Designing a nanobody against a DUF6673 family protein

The binder covers a helical surface of a DUF6673 family protein from Paraclostridium bifermentans, where charged side chains lie among hydrophobic ones. It is a nanobody with three binding loops, CDR1 to CDR3.

Target: MIKINGVELEFDAYDADQIEKIEKVSKKIDEIDIPEGSSWSQIIRLRCEGIFNFFDTVFGEGTAYKVFEGKANLTKCNLILADFLDQAGEEIKKTNEEMDKRFNKFSPNRAQRRAKK

Starting binder: QVQLQESGGGLVQPGGSLRLSCAASGFTSVPYAMGWFRQAPGKEREFVAASSWTGVNTNYADSVKGRFTISTDNAKNTVYLQMNSLNSGDTAVYYCAAFRVLWMFLGFNEDDIYWGQGTQVTVSS

In silico complex, binder last:
Amino acid sequence: MIKINGVELEFDAYDADQIEKIEKVSKKIDEIDIPEGSSWSQIIRLRCEGIFNFFDTVFGEGTAYKVFEGKANLTKCNLILADFLDQAGEEIKKTNEEMDKRFNKFSPNRAQRRAKK
Amino acid sequence: QVQLQESGGGLVQPGGSLRLSCAASGFTSVPYAMGWFRQAPGKEREFVAASSWTGVNTNYADSVKGRFTISTDNAKNTVYLQMNSLNSGDTAVYYCAAFRVLWMFLGFNEDDIYWGQGTQVTVSS
Repeated sequence: MIKINGVELEFDAYDADQIEKIEKVSKKIDEIDIPEGSSWSQIIRLRCEGIFNFFDTVFGEGTAYKVFEGKANLTKCNLILADFLDQAGEEIKKTNEEMDKRFNKFSPNRAQRRAKK
Repeated sequence: QVQLQESGGGLVQPGGSLRLSCAASGFTSVPYAMGWFRQAPGKEREFVAASSWTGVNTNYADSVKGRFTISTDNAKNTVYLQMNSLNSGDTAVYYCAAFRVLWMFLGFNEDDIYWGQGTQVTVSS
């Protein structure tokens, strides 16, 4: 469970469908086409809408409105996305560490892993 | 498009220290993780260290843990690598890299990594 701007979001590092959505939508954010001649306010809105679409795609329609309340502030939207990605990364890191402990018990190289420094 | 500029490489004696810097430009909306890889002559490029954009999540190769420290300056879109207690095994070209944060933990895809030009670090005996 990840909490972002007062909103609780279910994140599961081992949910293949959710991880696939995150990967796909993250690439779409990078590929946002900014029309030539766009004003600064138009660029801000397009970038923020990409972030809104990230949350709606991953967690369901209406999620971005709960998190952002329709406010297209690019700095705040980036910070909130960064906070989510950090919490998701921490969840993945914790899970990988637990899997590492289980592999160490099973692995014939247990002594070598214990001697790491 | 994204461009990465490394600096801070050079020649250092064993036991010495260096600080590498990498400034990113061309990012538009998504906070990227940034990090360092290195390649010694005749060897494959290997992961060294990475940090999320905020600095909250960091990861290090086992061979550098306790000696190297990664840090970030979000206002400058810059990542730093403080390298202490250097030894001859650290001699390599060090490459700055930028990539999506979750790739720090899920594995790397070459197509998803932006690379710098590299900076030479030489630890002379």

Numbering is sequential along each chain and follows no antibody scheme. Every structure and effect described here is computed, not measured. Each variant makes one change to the current lead, which at first is the starting binder.

Variant 1. Does N57A, in CDR2, improve predicted affinity? Prediction: No, affinity is steady. Binder N57 hydrogen-bonds to the side chain and backbone of target D86, while alanine only grazes that residue. These two bonds appear dispensable in the starting binder. The lead stays.

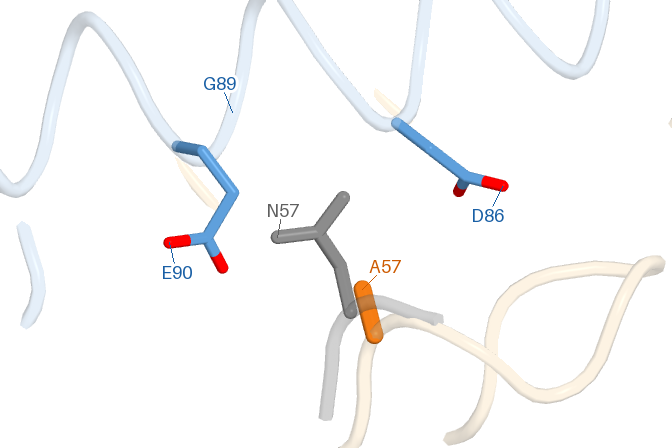
N57A near target D86, G89 and E90, with the old side chain gray, the new one orange and target residues blue. In every panel, a dashed line is a polar contact in that particular model; the text counts only contacts that most of the models share.

Variant 2. Does V101I, in CDR3, leave modelled binding better or worse? Prediction: Neither; it looks about equal. Valine rests against target L85, whereas the longer isoleucine just brushes target S26 as the binder repositions. That hydrophobic contact goes without evident cost, and the lead is unchanged.

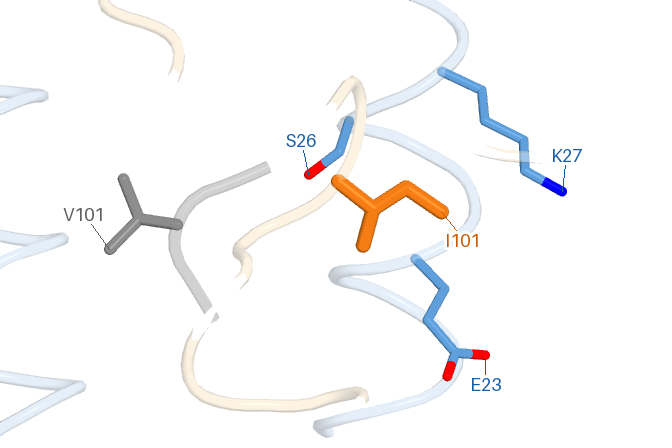
V101I near target E23, S26 and K27, with the old binder laid onto the new pose.

Variant 3. Would you expect F105Y, in CDR3, to improve, impair or maintain binding? Prediction: It likely maintains it. Both rings lie against target G89, I92 and K93, so the added hydroxyl seems to fit without contributing. Some CDR1 contacts rearrange, and the lead keeps phenylalanine.

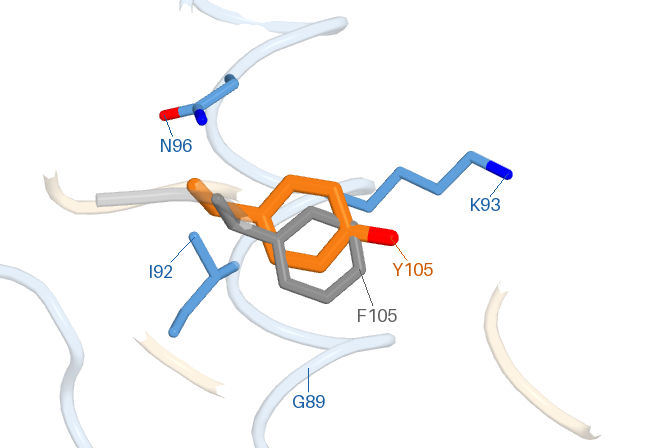
F105Y beside target G89, I92, K93 and N96.

Variant 4. True or false: V56L, in CDR2, weakens predicted binding? Prediction: False; binding barely shifts. The binder moves, but leucine leans on target D86 just as valine does. Extra hydrocarbon probably has little to offer an acidic neighbor. The lead stays.

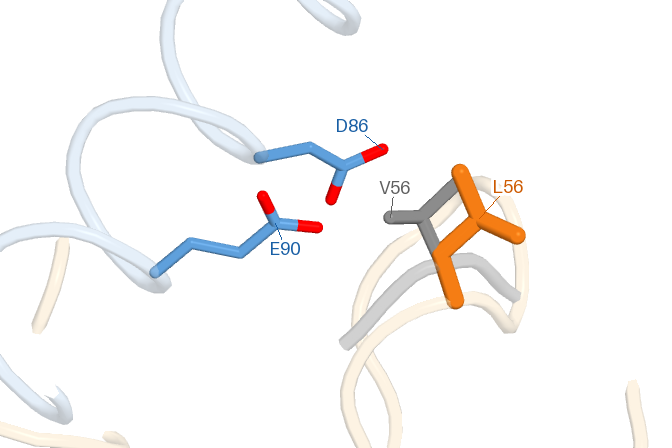
V56L beside target D86 and E90.

Variant 5. Can you tell whether N57S, in CDR2, improves computed affinity? Prediction: Affinity holds steady. Serine reproduces both of asparagine's hydrogen bonds to target D86. With alanine also tolerated, this position seems to accept small side chains, polar or not. The lead retains asparagine.

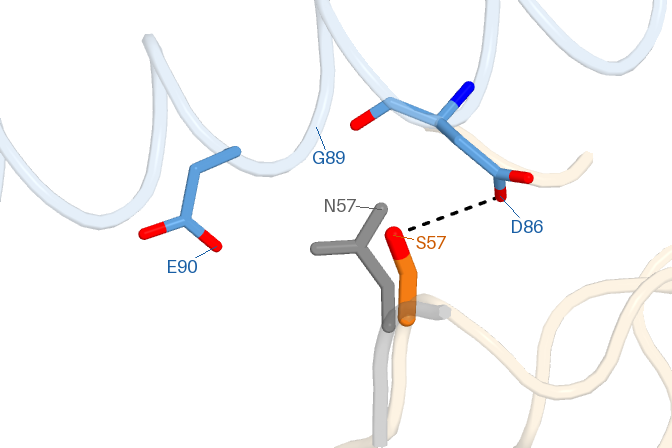
N57S near target D86, G89 and E90.

Variant 6. Is binding expected to be better or worse with L106N, in CDR3? Prediction: Neither; it is much the same. Leucine sits against target I92, while polar asparagine makes only glancing contact with target E23. In the altered pose, binder M104 reaches target G89 and binder F105 reaches target F11 and I19, which may compensate. The lead is unchanged.

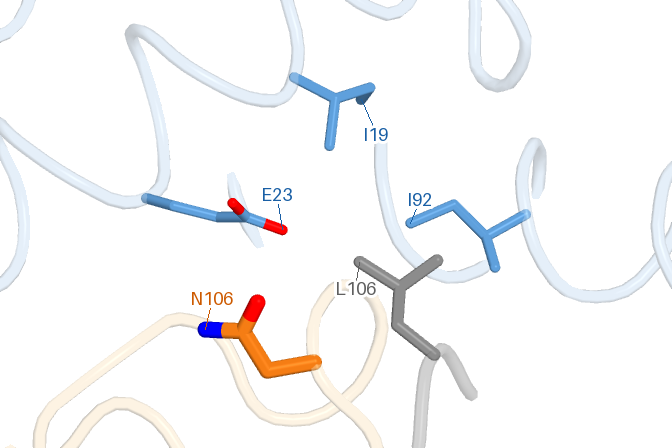
L106N among target I19, E23 and I92.

Variant 7. What is your estimate for S52G, in CDR2: does it improve, impair or maintain binding? Prediction: It likely impairs it. The serine hydrogen-bonds to target D86, and with glycine the binder cannot be placed reliably. Losing the hydroxyl or loosening the loop could be responsible, but there are no dependable new contacts to examine. Serine stays.

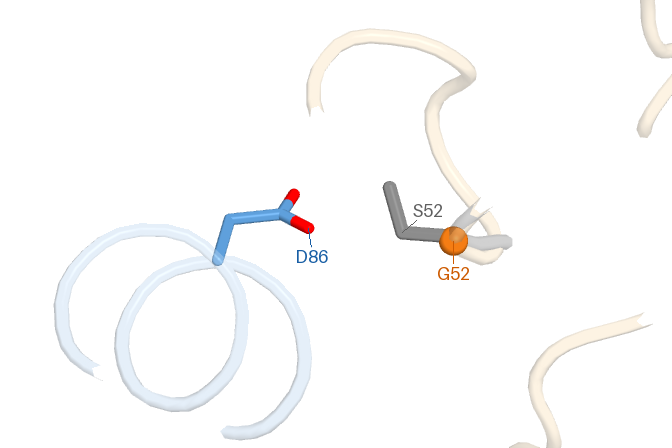
S52G near target D86, with the variant laid onto the earlier design's pose.

Variant 8. True or false: V56R, in CDR2, makes a weaker binder in the model? Prediction: False, it becomes a stronger one. As the binder resettles, arginine keeps valine's contact with target D86 and adds salt bridges to target D83 and E90. Since leucine makes no difference here, positive charge reaching into this acidic patch is the likely benefit. This variant becomes the current lead.

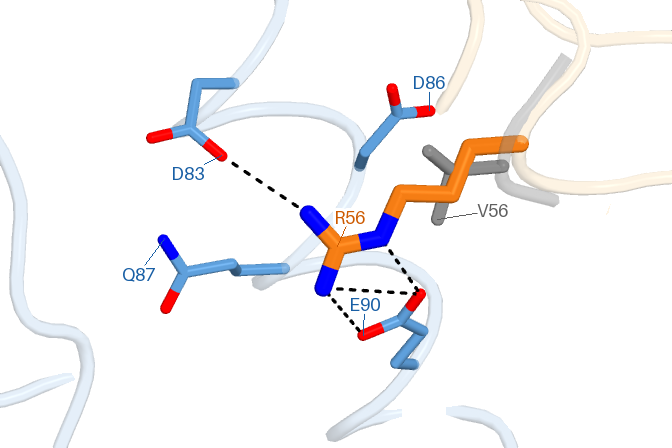
V56R among target D83, D86, Q87 and E90.

Variant 9. Does Y32R, in CDR1, raise predicted affinity? Prediction: Yes, affinity improves. Tyrosine hydrogen-bonds to target D30 in the starting binder but has no stable partner in the current lead. Arginine forms a salt bridge with D30, plausibly a firmer link. The binder also moves, so that its R100 pairs with target E31 and its Y114 hydrogen-bonds to target D30. The new lead carries V56R and Y32R.

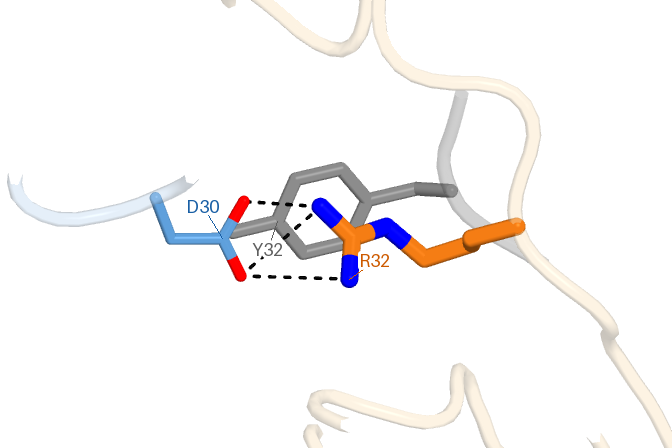
Y32R beside target D30.

Variant 10. Does N109Q, in CDR3, leave computed binding better or worse? Prediction: Neither; it looks about equal. Neither amide holds a lasting contact with the target, so the extra length probably has nothing to act on. The lead stays.

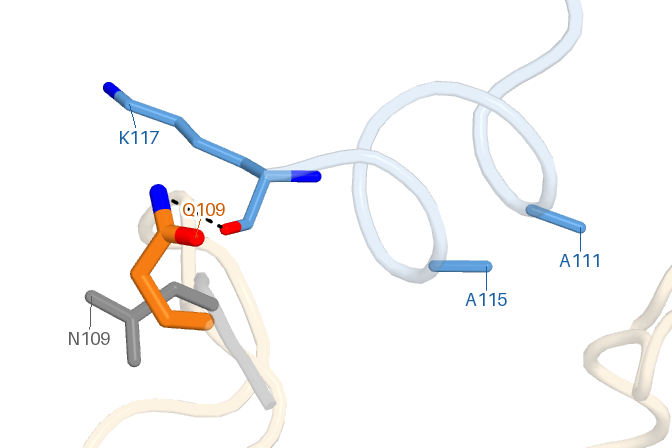
N109Q with target A111, A115 and K117.

Variant 11. Should P31N, in CDR1, be expected to improve, impair or maintain binding? Prediction: It likely impairs it. Proline nestles against target N78, L81 and A82. Asparagine instead hydrogen-bonds to target D30 and the backbone of target S26, and binder V30 takes over proline's partners. In this rearrangement, binder S29 loses its backbone bond to target N78 and binder R100 its salt bridge to target E31. Proline's rigid, nonpolar ring may hold the loop in a more favorable position, and the lead keeps it.

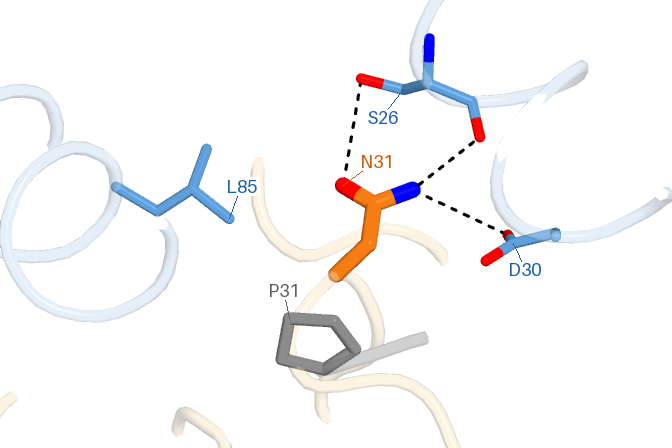
P31N near target S26, D30 and L85, with the old binder laid onto the new pose.

Variant 12. True or false: R100S, in CDR3, weakens modelled binding? Prediction: True, it becomes far weaker. Arginine lies along target K27 and forms a salt bridge with target E31, while short, neutral serine makes no persistent contact. The binder shifts, and its Y114 loses the bond to target D30. Arginine's reach and charge probably anchor this side of the interface, and it remains in the lead.

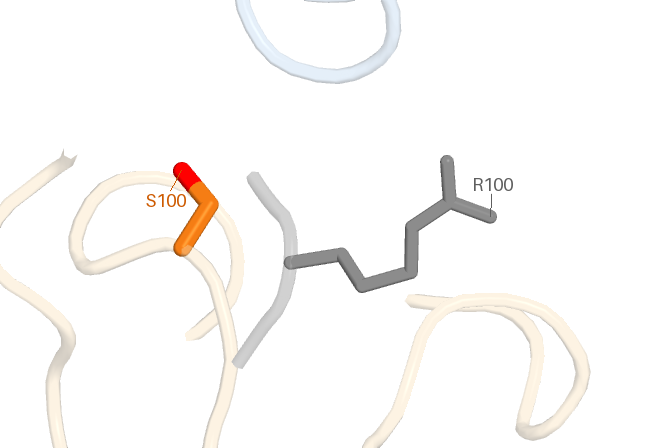
R100S, with the old binder laid onto the new pose and no target residue close enough to draw.

Variant 13. Would N57Y, in CDR2, improve predicted affinity? Prediction: No, affinity drops. Tyrosine gives up asparagine's hydrogen bonds to target D86, lies against target D86 and E90, and hydrogen-bonds to E90. Alanine loses the same bonds without penalty in the starting binder, so the likelier problem is a bulky ring nudging the binder out of position. The lead is unchanged.

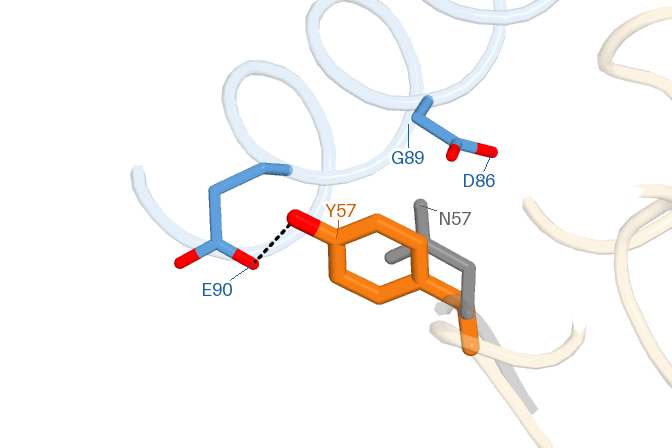
N57Y beside target D86, G89 and E90.

Variant 14. Is modelled binding better or worse with A50E, in CDR2? Prediction: Neither; it is roughly level. Alanine has no regular target partner, while glutamate forms a salt bridge with target R113 in an adjusted pose. That partner lies near the target's C-terminus, outside the main helical site, and may be too mobile to help. The lead keeps alanine.

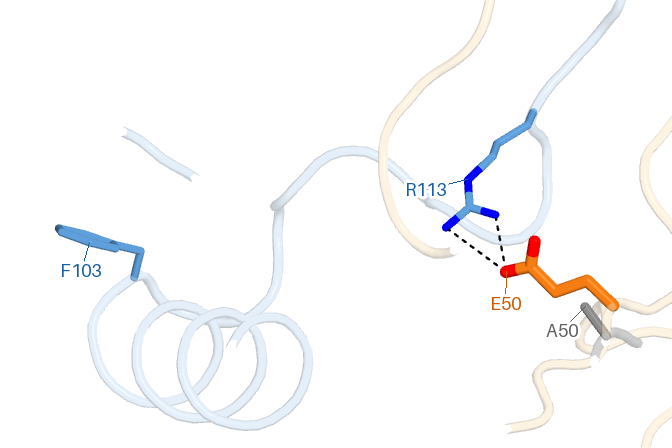
A50E with target F103 and R113.

Variant 15. By your estimate, does N109D, in CDR3, improve, impair or maintain binding? Prediction: It likely maintains it. The binder moves, but aspartate, like asparagine and glutamine, finds no consistent partner on the target. This position seems indifferent among the three, and the lead stays.

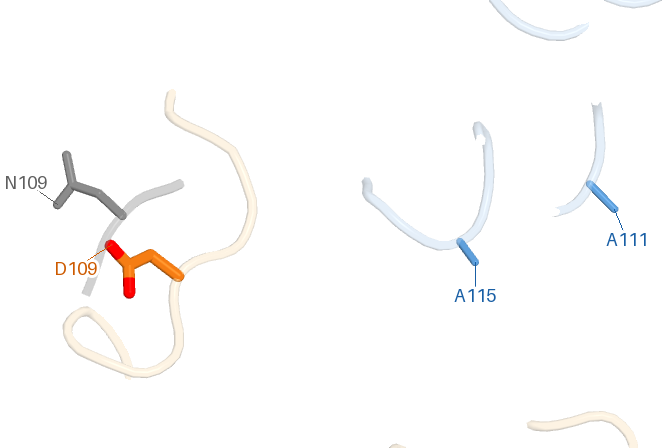
N109D with target A111 and A115.

Variant 16. True or false: W103E, in CDR3, weakens predicted binding? Prediction: False, binding strengthens. In the current lead, tryptophan contacts target I22, L85, A88 and I92, whereas glutamate holds no stable contact. The binder reseats: its V101 meets target L85, its L102 meets target A88, and its N57 hydrogen-bonds to target E90, although its R100 loses target E31. The contacts do not clearly explain the gain; removing the large ring may let neighboring residues fit better. This variant becomes the lead.

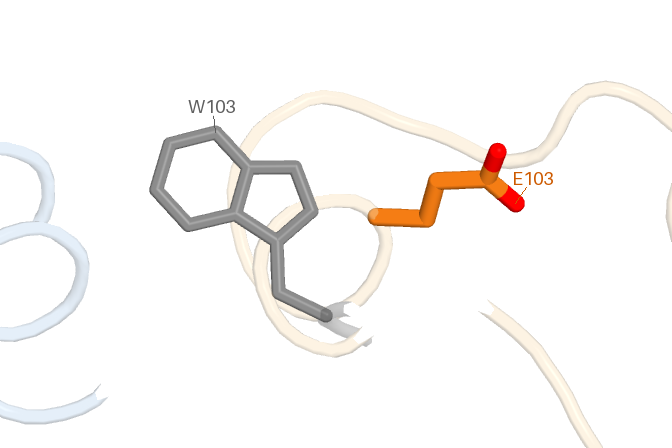
W103E, with the old binder laid onto the new pose and no target residue close enough to draw.

The best design overall combines Y32R, V56R and W103E. Its modelled interface is confident, and it is predicted to bind far better than the starting binder.

Final binder: QVQLQESGGGLVQPGGSLRLSCAASGFTSVPRAMGWFRQAPGKEREFVAASSWTGRNTNYADSVKGRFTISTDNAKNTVYLQMNSLNSGDTAVYYCAAFRVLEMFLGFNEDDIYWGQGTQVTVSS

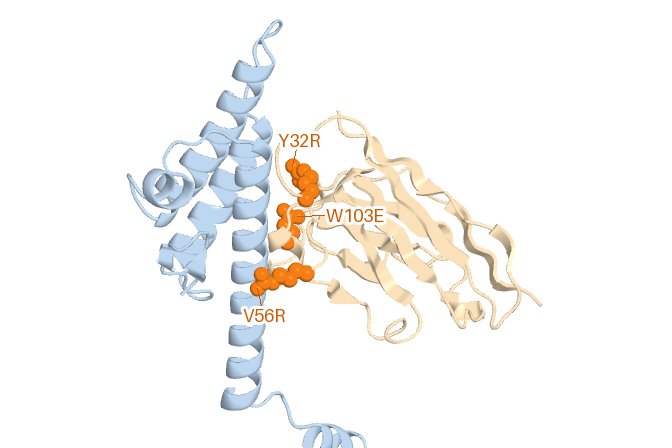
The final complex, with the target pale blue, the binder pale orange and the side chains that differ from the start as orange spheres.

What does this target want from a binder? Above all, the predictions favor long, positively charged side chains facing its two acidic patches. In the final design, binder R32 and R100 pair with target D30, and binder R56 bridges target D83 and E90. Small polar side chains at binder positions 52, 54 and 57 surround target D86, with S52 apparently more important than the hydrogen bonds from N57.

Nonpolar contacts complete the modelled interface. Binder P31 rests on target N78 and A82, and the untested binder W53 on target L79 and A82. Binder V101, L102, F105 and L106 cover the stretch from target L85 to I92, and positions 101, 105 and 106 each tolerate the substitution tried.

The predictions argue most strongly against trading binder R100 for serine. They also disfavor glycine at 52, asparagine at 31 and a bulky ring at 57, and prefer glutamate to tryptophan at 103. The changes tried at binder positions 50 and 109, away from the main site, bring no computed gain.